# Side-chain changes in a minibinder against a gammaproteobacterial toxin

The target was a toxin from Gammaproteobacteria.

Target sequence: MNDKSVRKHIKVTAKARNDLLEIGNFTESKWGRSQRNHYLKQMDEAFNLIGDSPKIGKDRSHVLAGYRSFQQGSHVIYYRESETIEIIRVLHERMDVERHIQKA

Starting binder sequence: SAELNRELAAELRAFLNSMADEPEGNTPEAQELIDQIAAIMAEDDPSESKQSKRRRIVEKYEELAPVITEDEEEADSAVLLMALFLERLKNRQ

The two are predicted to dock like this:
Amino acid sequence: MNDKSVRKHIKVTAKARNDLLEIGNFTESKWGRSQRNHYLKQMDEAFNLIGDSPKIGKDRSHVLAGYRSFQQGSHVIYYRESETIEIIRVLHERMDVERHIQKA
Amino acid sequence: SAELNRELAAELRAFLNSMADEPEGNTPEAQELIDQIAAIMAEDDPSESKQSKRRRIVEKYEELAPVITEDEEEADSAVLLMALFLERLKNRQ
Repeated sequence: MNDKSVRKHIKVTAKARNDLLEIGNFTESKWGRSQRNHYLKQMDEAFNLIGDSPKIGKDRSHVLAGYRSFQQGSHVIYYRESETIEIIRVLHERMDVERHIQKA
Repeated sequence: SAELNRELAAELRAFLNSMADEPEGNTPEAQELIDQIAAIMAEDDPSESKQSKRRRIVEKYEELAPVITEDEEEADSAVLLMALFLERLKNRQ
């Protein structure tokens, strides 16, 4: 018997989908298709876990109101909760100032 | 210190200009908002907490993001990236 509250629908934004495509391409080029598929499946499982328990991620409200983050492997899932759970970006744990400063 | 705050404001301005990424240059509205954000970062007010200053910057950037992008999802992404950038600057203080 499933006694959990209704799982919220997870919406993956276009930006987050592109993030996942880039992660998959990089992972395949480095470690092959099998590792790529395994890693992306772990990411999907993380999304499902967030849908089941939205408060499992680290509260990032001090950084940006309403946001949480959840680490999966070498990446961090950034999401916010409203009527749905929106996955905004999936960024490498070292995504930081260096990437943005070098573009300037 | 005032010198550190000016250095951080310069880094923030460079980041804001990179996020705008317009070949034609910034509109006057966008440039005014960028100037205001950089000015907040440059302030040296010992009575204001670092968290309060960051909050003011994020709020002002929420005004800027829709000026430089028409796509709501793109604007949401830009605000998140700004907030993460500010967190990195805070950690270097």

All structures and binding outcomes described here were predicted by computation rather than measured.

## Design 1: Pro23Leu + Arg54Gln

Binder Pro23, in helix 1, had no stable contact with the target, while Arg54, in helix 3, only grazed target His62 and Val63. Replacing them with leucine and glutamine had a positive predicted effect, and this became the working design.

Leu23 made no lasting contact, but Gln54 hydrogen-bonded to the backbone of target His62. Elsewhere, binder Glu74 packed against target Lys15, and binder Glu87 formed a salt bridge with target Arg60. The new backbone bond plausibly helped, although neither change was tested alone.

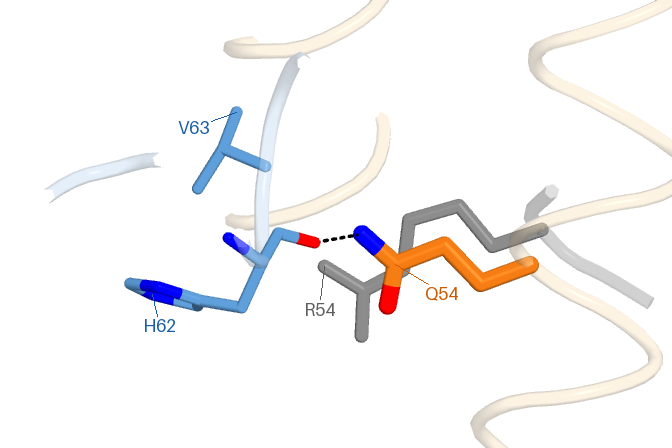
Arg54Gln beside target His62 and Val63, with the old side chain in gray, the new one in orange and target residues in blue. The close-ups each come from a single predicted structure, whose polar contacts are dashed; the text counts only contacts that most of the models share.

## Design 2: Leu81Gln

Binder Leu81, in helix 4, lightly touched target Arg89, Leu91 and His100. With glutamine there, the predicted effect was negative, and the change was discarded.

Gln81 did form a hydrogen bond to target Arg89. A polar amide must shed water to enter an interface, however, and this bond may not have repaid that cost beside the nonpolar target Leu91.

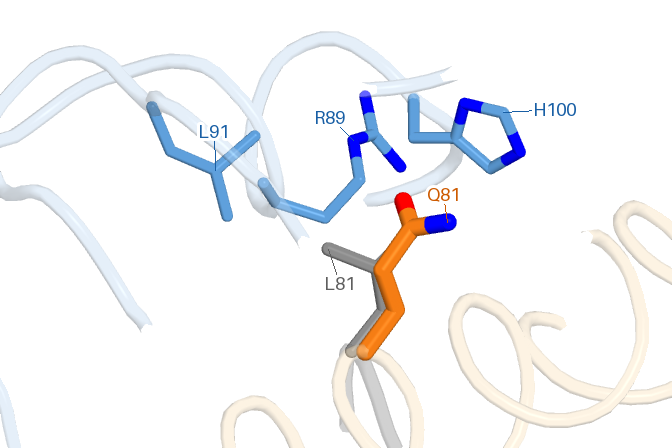
Leu81Gln with target Arg89, Leu91 and His100.

## Design 3: Glu74Arg

In helix 4, binder Glu74 lay against target Lys15 and formed a salt bridge with it. Changing it to arginine had a strongly negative predicted effect, so the glutamate stayed.

Arg74 found no stable partner, and binder Ser77 also lost its packing against target Lys15. The charge reversal probably replaced an attraction to the lysine with repulsion.

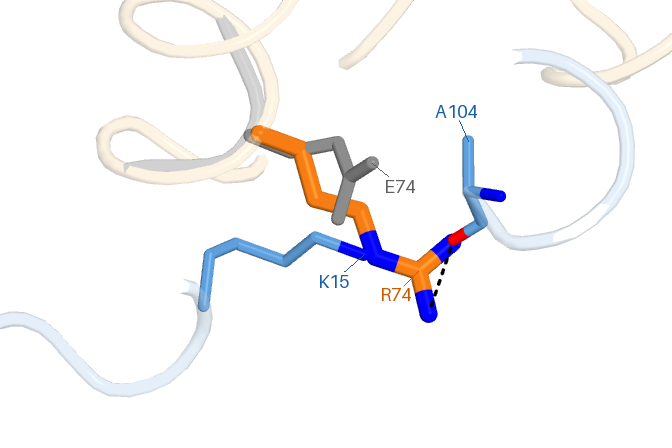
Glu74Arg with target Lys15 and Ala104.

## Design 4: Glu73Tyr + Glu74Gly

Binder Glu73 packed on target Thr13 and hydrogen-bonded to the backbone of target Ala14, while its neighbor Glu74 paired with target Lys15. The predicted effect of introducing tyrosine and glycine together was strongly negative, and both were set aside.

Tyr73 packed on target Lys11 and Thr13 and hydrogen-bonded to Lys11, but the backbone bond was gone. Gly74 scarcely reached target Lys15. A new salt bridge from binder Arg88 to target Glu98 evidently did not compensate. Removing two acids from a lysine-rich patch was a likely cause, and glycine may also have loosened the helix.

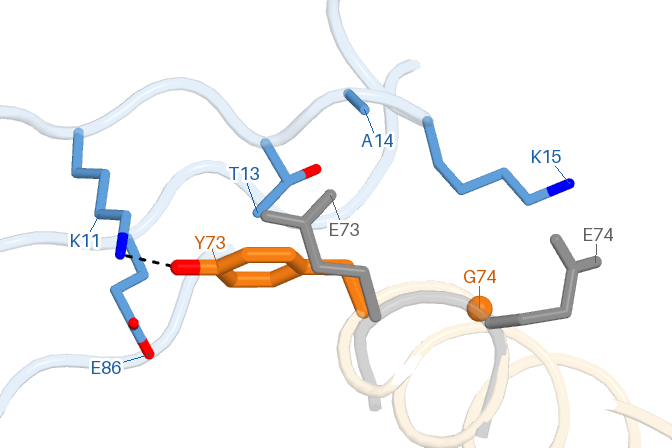
Glu73Tyr + Glu74Gly with target Lys11, Thr13, Ala14 and Lys15.

## Design 5: Phe15Tyr

Binder Phe15, in helix 1, had no stable target contact in the working design. Changing it to tyrosine was essentially neutral in the prediction, and the change was not adopted.

Tyr15 packed against target Val97 and Ile101, and binder Phe85 gained contact with target Val97. Additional packing on this target helix was thus not enough to improve predicted binding.

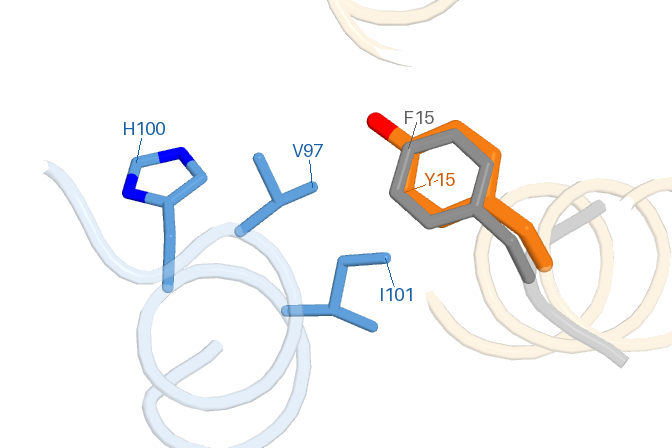
Phe15Tyr with target Val97, His100 and Ile101.

## Design 6: Phe15Asn

The same unengaged binder Phe15 was next replaced by the smaller, polar asparagine. The predicted effect was positive, and Asn15 entered the working design.

Asn15 rested against target His100, as did binder Phe85. Binder Arg88 gained a salt bridge to target Glu98 and packing on target Ile101. Since tyrosine had brought no benefit, a smaller side chain may have let this target helix settle more comfortably against the binder.

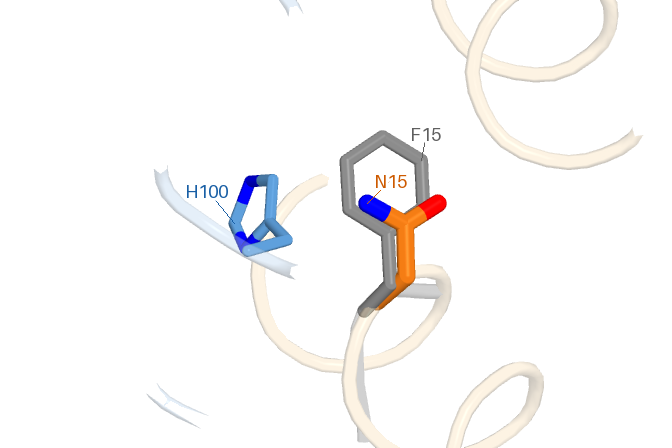
Phe15Asn with target His100.

## Design 7: Glu62Ile

Binder Glu62, in helix 3, made only glancing contact with target Leu64. Isoleucine in its place gave a positive predicted effect and was carried forward.

Ile62 had no stable target contact. Moreover, binder Phe85 lost its packing on target His100, and binder Arg88 lost its packing on target Ile101. The contacts did not explain the improvement.

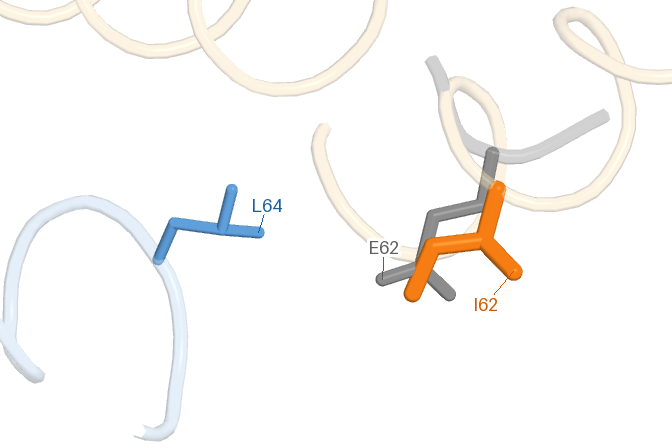
Glu62Ile with target Leu64.

## Design 8: Leu81Ile + Arg88His

Both positions lay in binder helix 4, where Leu81 brushed target Arg89 and Leu91, and Arg88 brushed target Met95 and Asp96. Isoleucine and histidine together had a positive predicted effect, giving a new working design.

Ile81 remained in light contact with target Arg89 and Leu91 and also grazed His100, while His88 packed against target Val97. The salt bridge from binder Glu87 to target Arg60 disappeared. The compact histidine ring may have suited the valine, with isoleucine preserving the nonpolar character of position 81, but their contributions could not be separated.

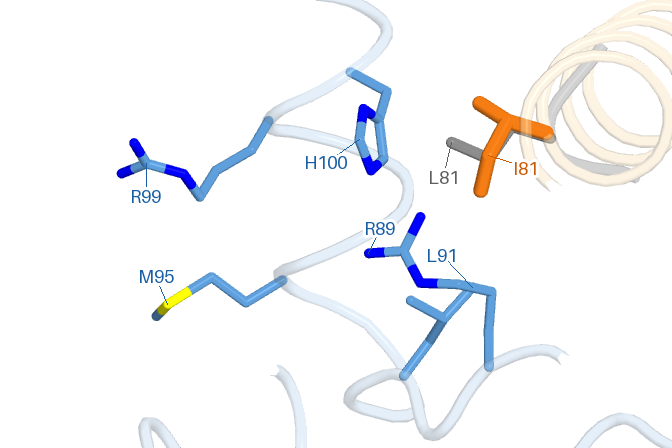
Leu81Ile with target Arg89, Leu91, Met95, Arg99 and His100.

## Design 9: Glu73Tyr + Ile81Tyr

Binder Glu73 now held a salt bridge to target Lys11 alongside its contacts with Thr13 and the Ala14 backbone. Binder Ile81 lay loosely beside target Arg89, Leu91 and His100. Tyrosine at both positions was strongly negative in its predicted effect, and the working design stood.

No reliable binding arrangement emerged. Loss of the acid, crowding by the ring at position 81, or both could have been responsible.

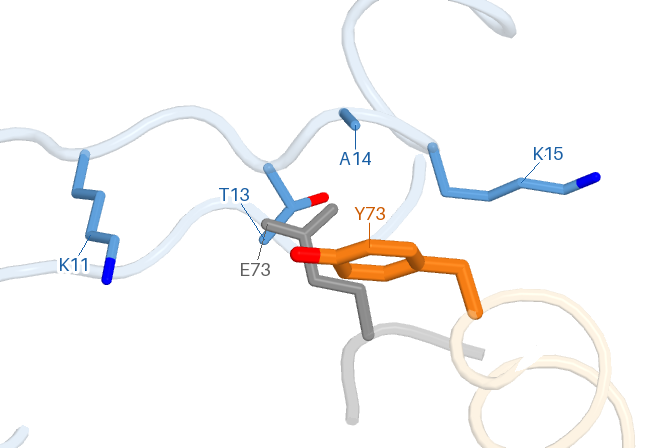
Glu73Tyr with target Lys11, Thr13, Ala14 and Lys15.

## Design 10: Ser77Tyr

Binder Ser77, in helix 4, packed against target Lys15 and hydrogen-bonded to target Arg89. Its change to tyrosine produced a large negative predicted effect and was rejected.

The binder could no longer be placed on the target with confidence. Tyrosine also carries a hydroxyl, but at the end of a bulky ring that probably did not fit the space occupied by serine.

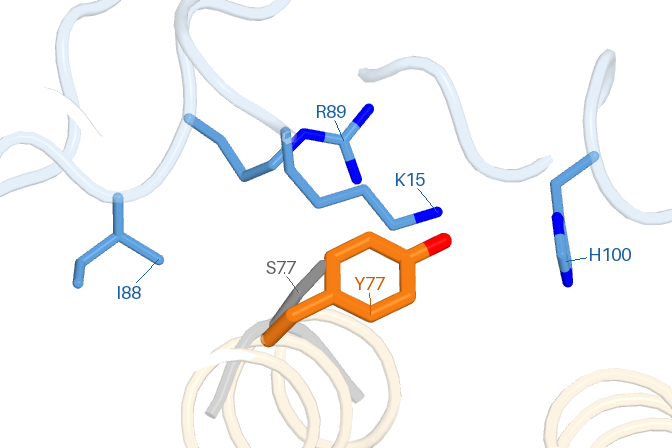
Ser77Tyr with target Lys15, Ile88, Arg89 and His100.

## Design 11: Glu73Arg

This design changed only binder Glu73, the partner of target Lys11, Thr13 and Ala14, to arginine. The predicted effect was strongly negative, and glutamate was retained.

Arg73 made none of the former contacts and brought its positive charge close to target Arg17. Repulsion, added to the lost salt bridge and backbone bond, was the likely explanation. This single change showed that position 73 mattered in its own right.

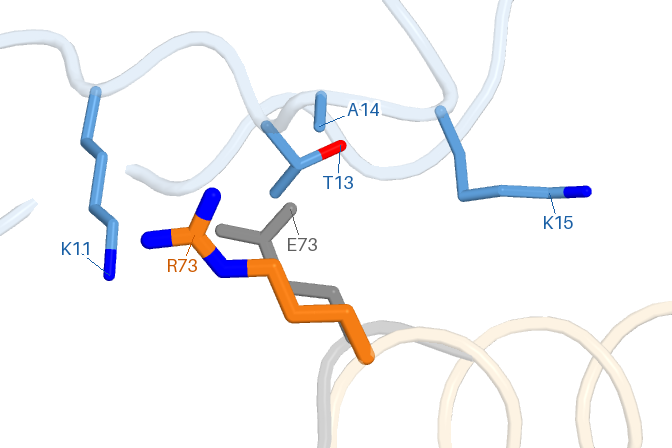
Glu73Arg with target Lys11, Thr13, Ala14 and Lys15.

## Design 12: Ala14Ser + Val79Tyr

Binder Ala14, in helix 1, had no stable target contact, whereas binder Val79, in helix 4, packed on target Leu64. A strongly negative predicted effect followed their replacement with serine and tyrosine, and neither was kept.

The modelled complex was too uncertain to assign contacts. Tyrosine may have been too large to sit against the target loop bearing Leu64, although an effect of serine on the binder's fold could not be excluded.

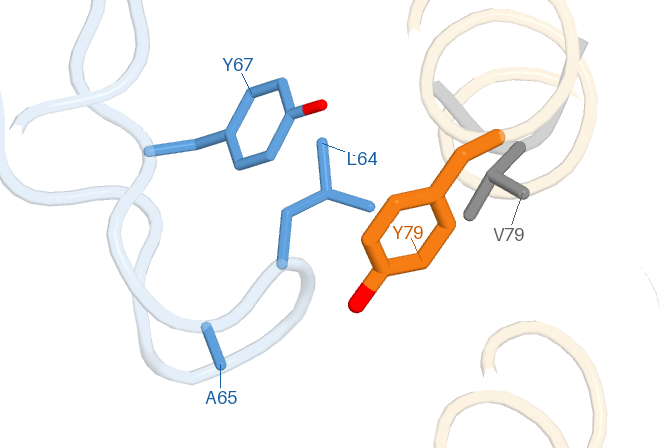
Val79Tyr with target Leu64, Ala65 and Tyr67.

## Design 13: Ser77Gln + Phe85Lys

Binder Ser77 touched target Lys15 and hydrogen-bonded to Arg89, while binder Phe85, further along helix 4, packed on target Ile101. For glutamine and lysine at these positions, the predicted effect was strongly negative, leaving the working design unchanged.

Gln77 packed on target Lys15 and Arg89 and hydrogen-bonded to the backbone of target Ile88. Lys85 packed on target Val97 and bonded to its backbone, and binder Glu87 regained its salt bridge to target Arg60. However, binder Gln54 lost its bond to target His62, and binder Glu74 lost both its packing and its salt bridge with target Lys15. The new side chains may have shifted the binder, trading established contacts for less useful ones.

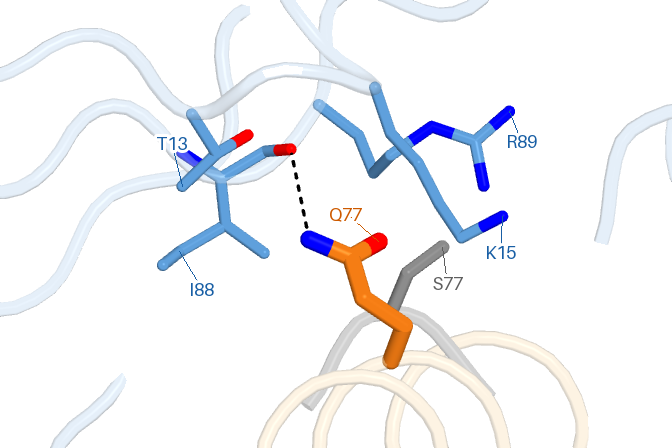
Ser77Gln with target Thr13, Lys15, Ile88 and Arg89.

## Design 14: Glu73Asp + Glu87Pro

Binder Glu73 engaged target Lys11, Thr13 and Ala14, while binder Glu87 hydrogen-bonded to target His62 and packed on Val63. Changing them to aspartate and proline had a strongly negative predicted effect, and both glutamates remained.

No dependable pose was obtained. Aspartate kept the charge but may have been too short to reach the same partners, and proline could have distorted helix 4. Either change might have sufficed.

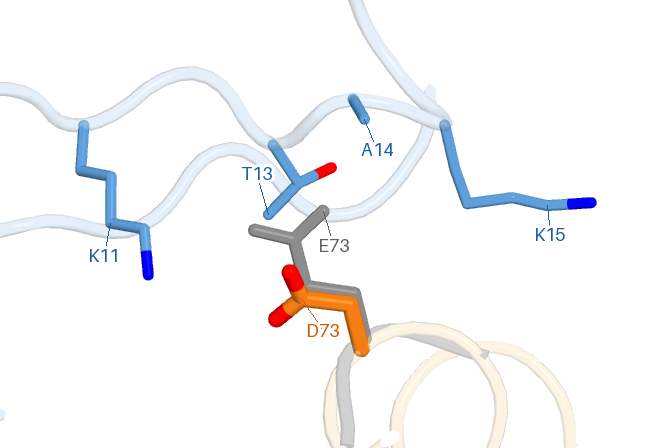
Glu73Asp laid onto the earlier design's pose, with target Lys11, Thr13, Ala14 and Lys15.

## Design 15: Glu87Gln

Binder Glu87, in contact with target His62 and Val63, was changed to glutamine, its uncharged counterpart. The predicted effect was negligible, and the working design kept glutamate.

Gln87 lost the hydrogen bond to target His62 but still packed on Val63. Neither the charge nor that bond appeared essential here.

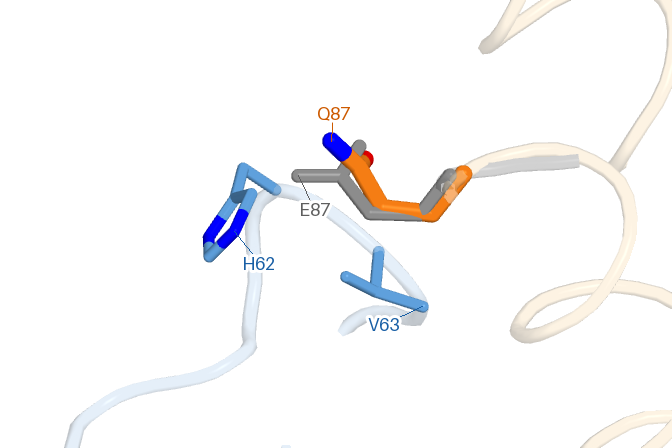
Glu87Gln with target His62 and Val63.

## Design 16: Leu84Ala

Binder Leu84, in helix 4, packed against Tyr78 on a target strand. Shortening it to alanine was strongly negative in its predicted effect, and leucine was retained.

The prediction no longer settled on a credible complex. Alanine favors helices, so the likelier cause was a gap left in the hydrophobic packing against the target tyrosine.

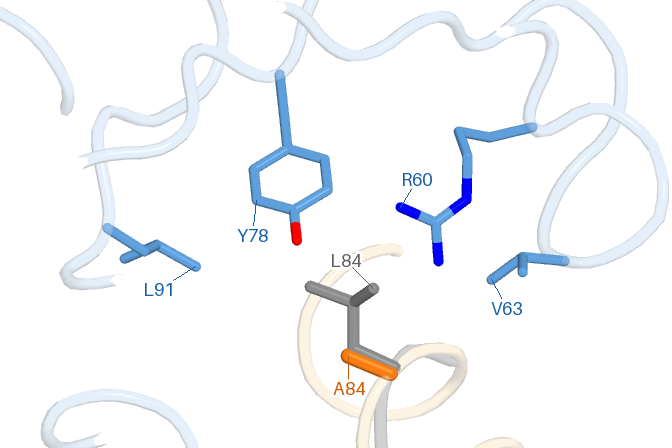
Leu84Ala laid onto the earlier design's pose, with target Arg60, Val63, Tyr78 and Leu91.

## The final design

Design 8 was the best overall, carrying Phe15Asn + Pro23Leu + Arg54Gln + Glu62Ile + Leu81Ile + Arg88His. Its predicted binding was far better than that of the starting binder, and its interface was modelled with confidence.

Final binder sequence: SAELNRELAAELRANLNSMADELEGNTPEAQELIDQIAAIMAEDDPSESKQSKQRRIVEKYIELAPVITEDEEEADSAVLIMALFLEHLKNRQ

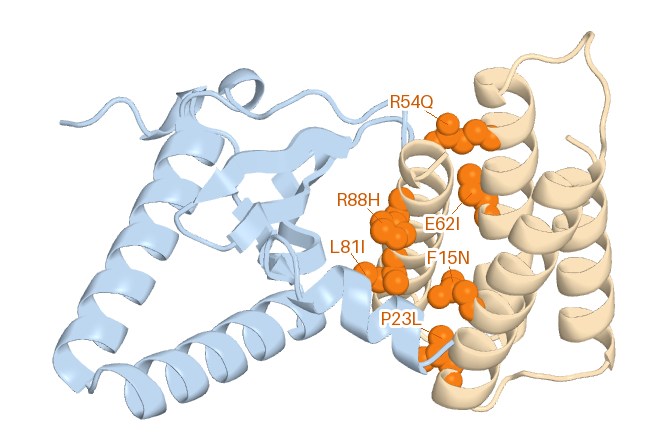
The whole final complex, with the target in pale blue, the binder in pale orange and side chains that differ from the start as orange spheres.

## What the target wants from a binder

The predictions favored an interface carried by binder helix 4, with a nonpolar center. Binder Leu80 packed on target Leu64, Tyr67, Tyr78, Ile88 and Arg89, although it was never varied. Around it, binder Val79 met target Leu64, Ala83 met Val63, and Leu84 met Tyr78, where a full-sized hydrophobic side chain appeared necessary. Binder position 81 was best served by leucine or isoleucine.

Beside this center, the predictions favored acids facing the target's basic residues: binder Glu73 at Lys11 and the Ala14 backbone, Glu74 at Lys15, and the untested Asp76 at Arg80. Binder position 77 suited a small hydrogen-bonding serine facing target Arg89.

At the edges, the favored design placed binder Gln54 and Asn15 against the backbones of target His62 and His100, respectively, with binder Phe85 on target Ile101 and His88 on Val97. Binder position 87 accepted glutamate or glutamine.

The predictions argued against positive charge at binder positions 73 and 74, bulk at 77, glutamine at 81 and alanine at 84. Tyrosine at 73, 79 or 81 and proline at 87 also warranted caution, though each was tested only alongside another change. New contacts alone did not ensure better predicted binding, particularly when they came at the expense of the acidic anchors.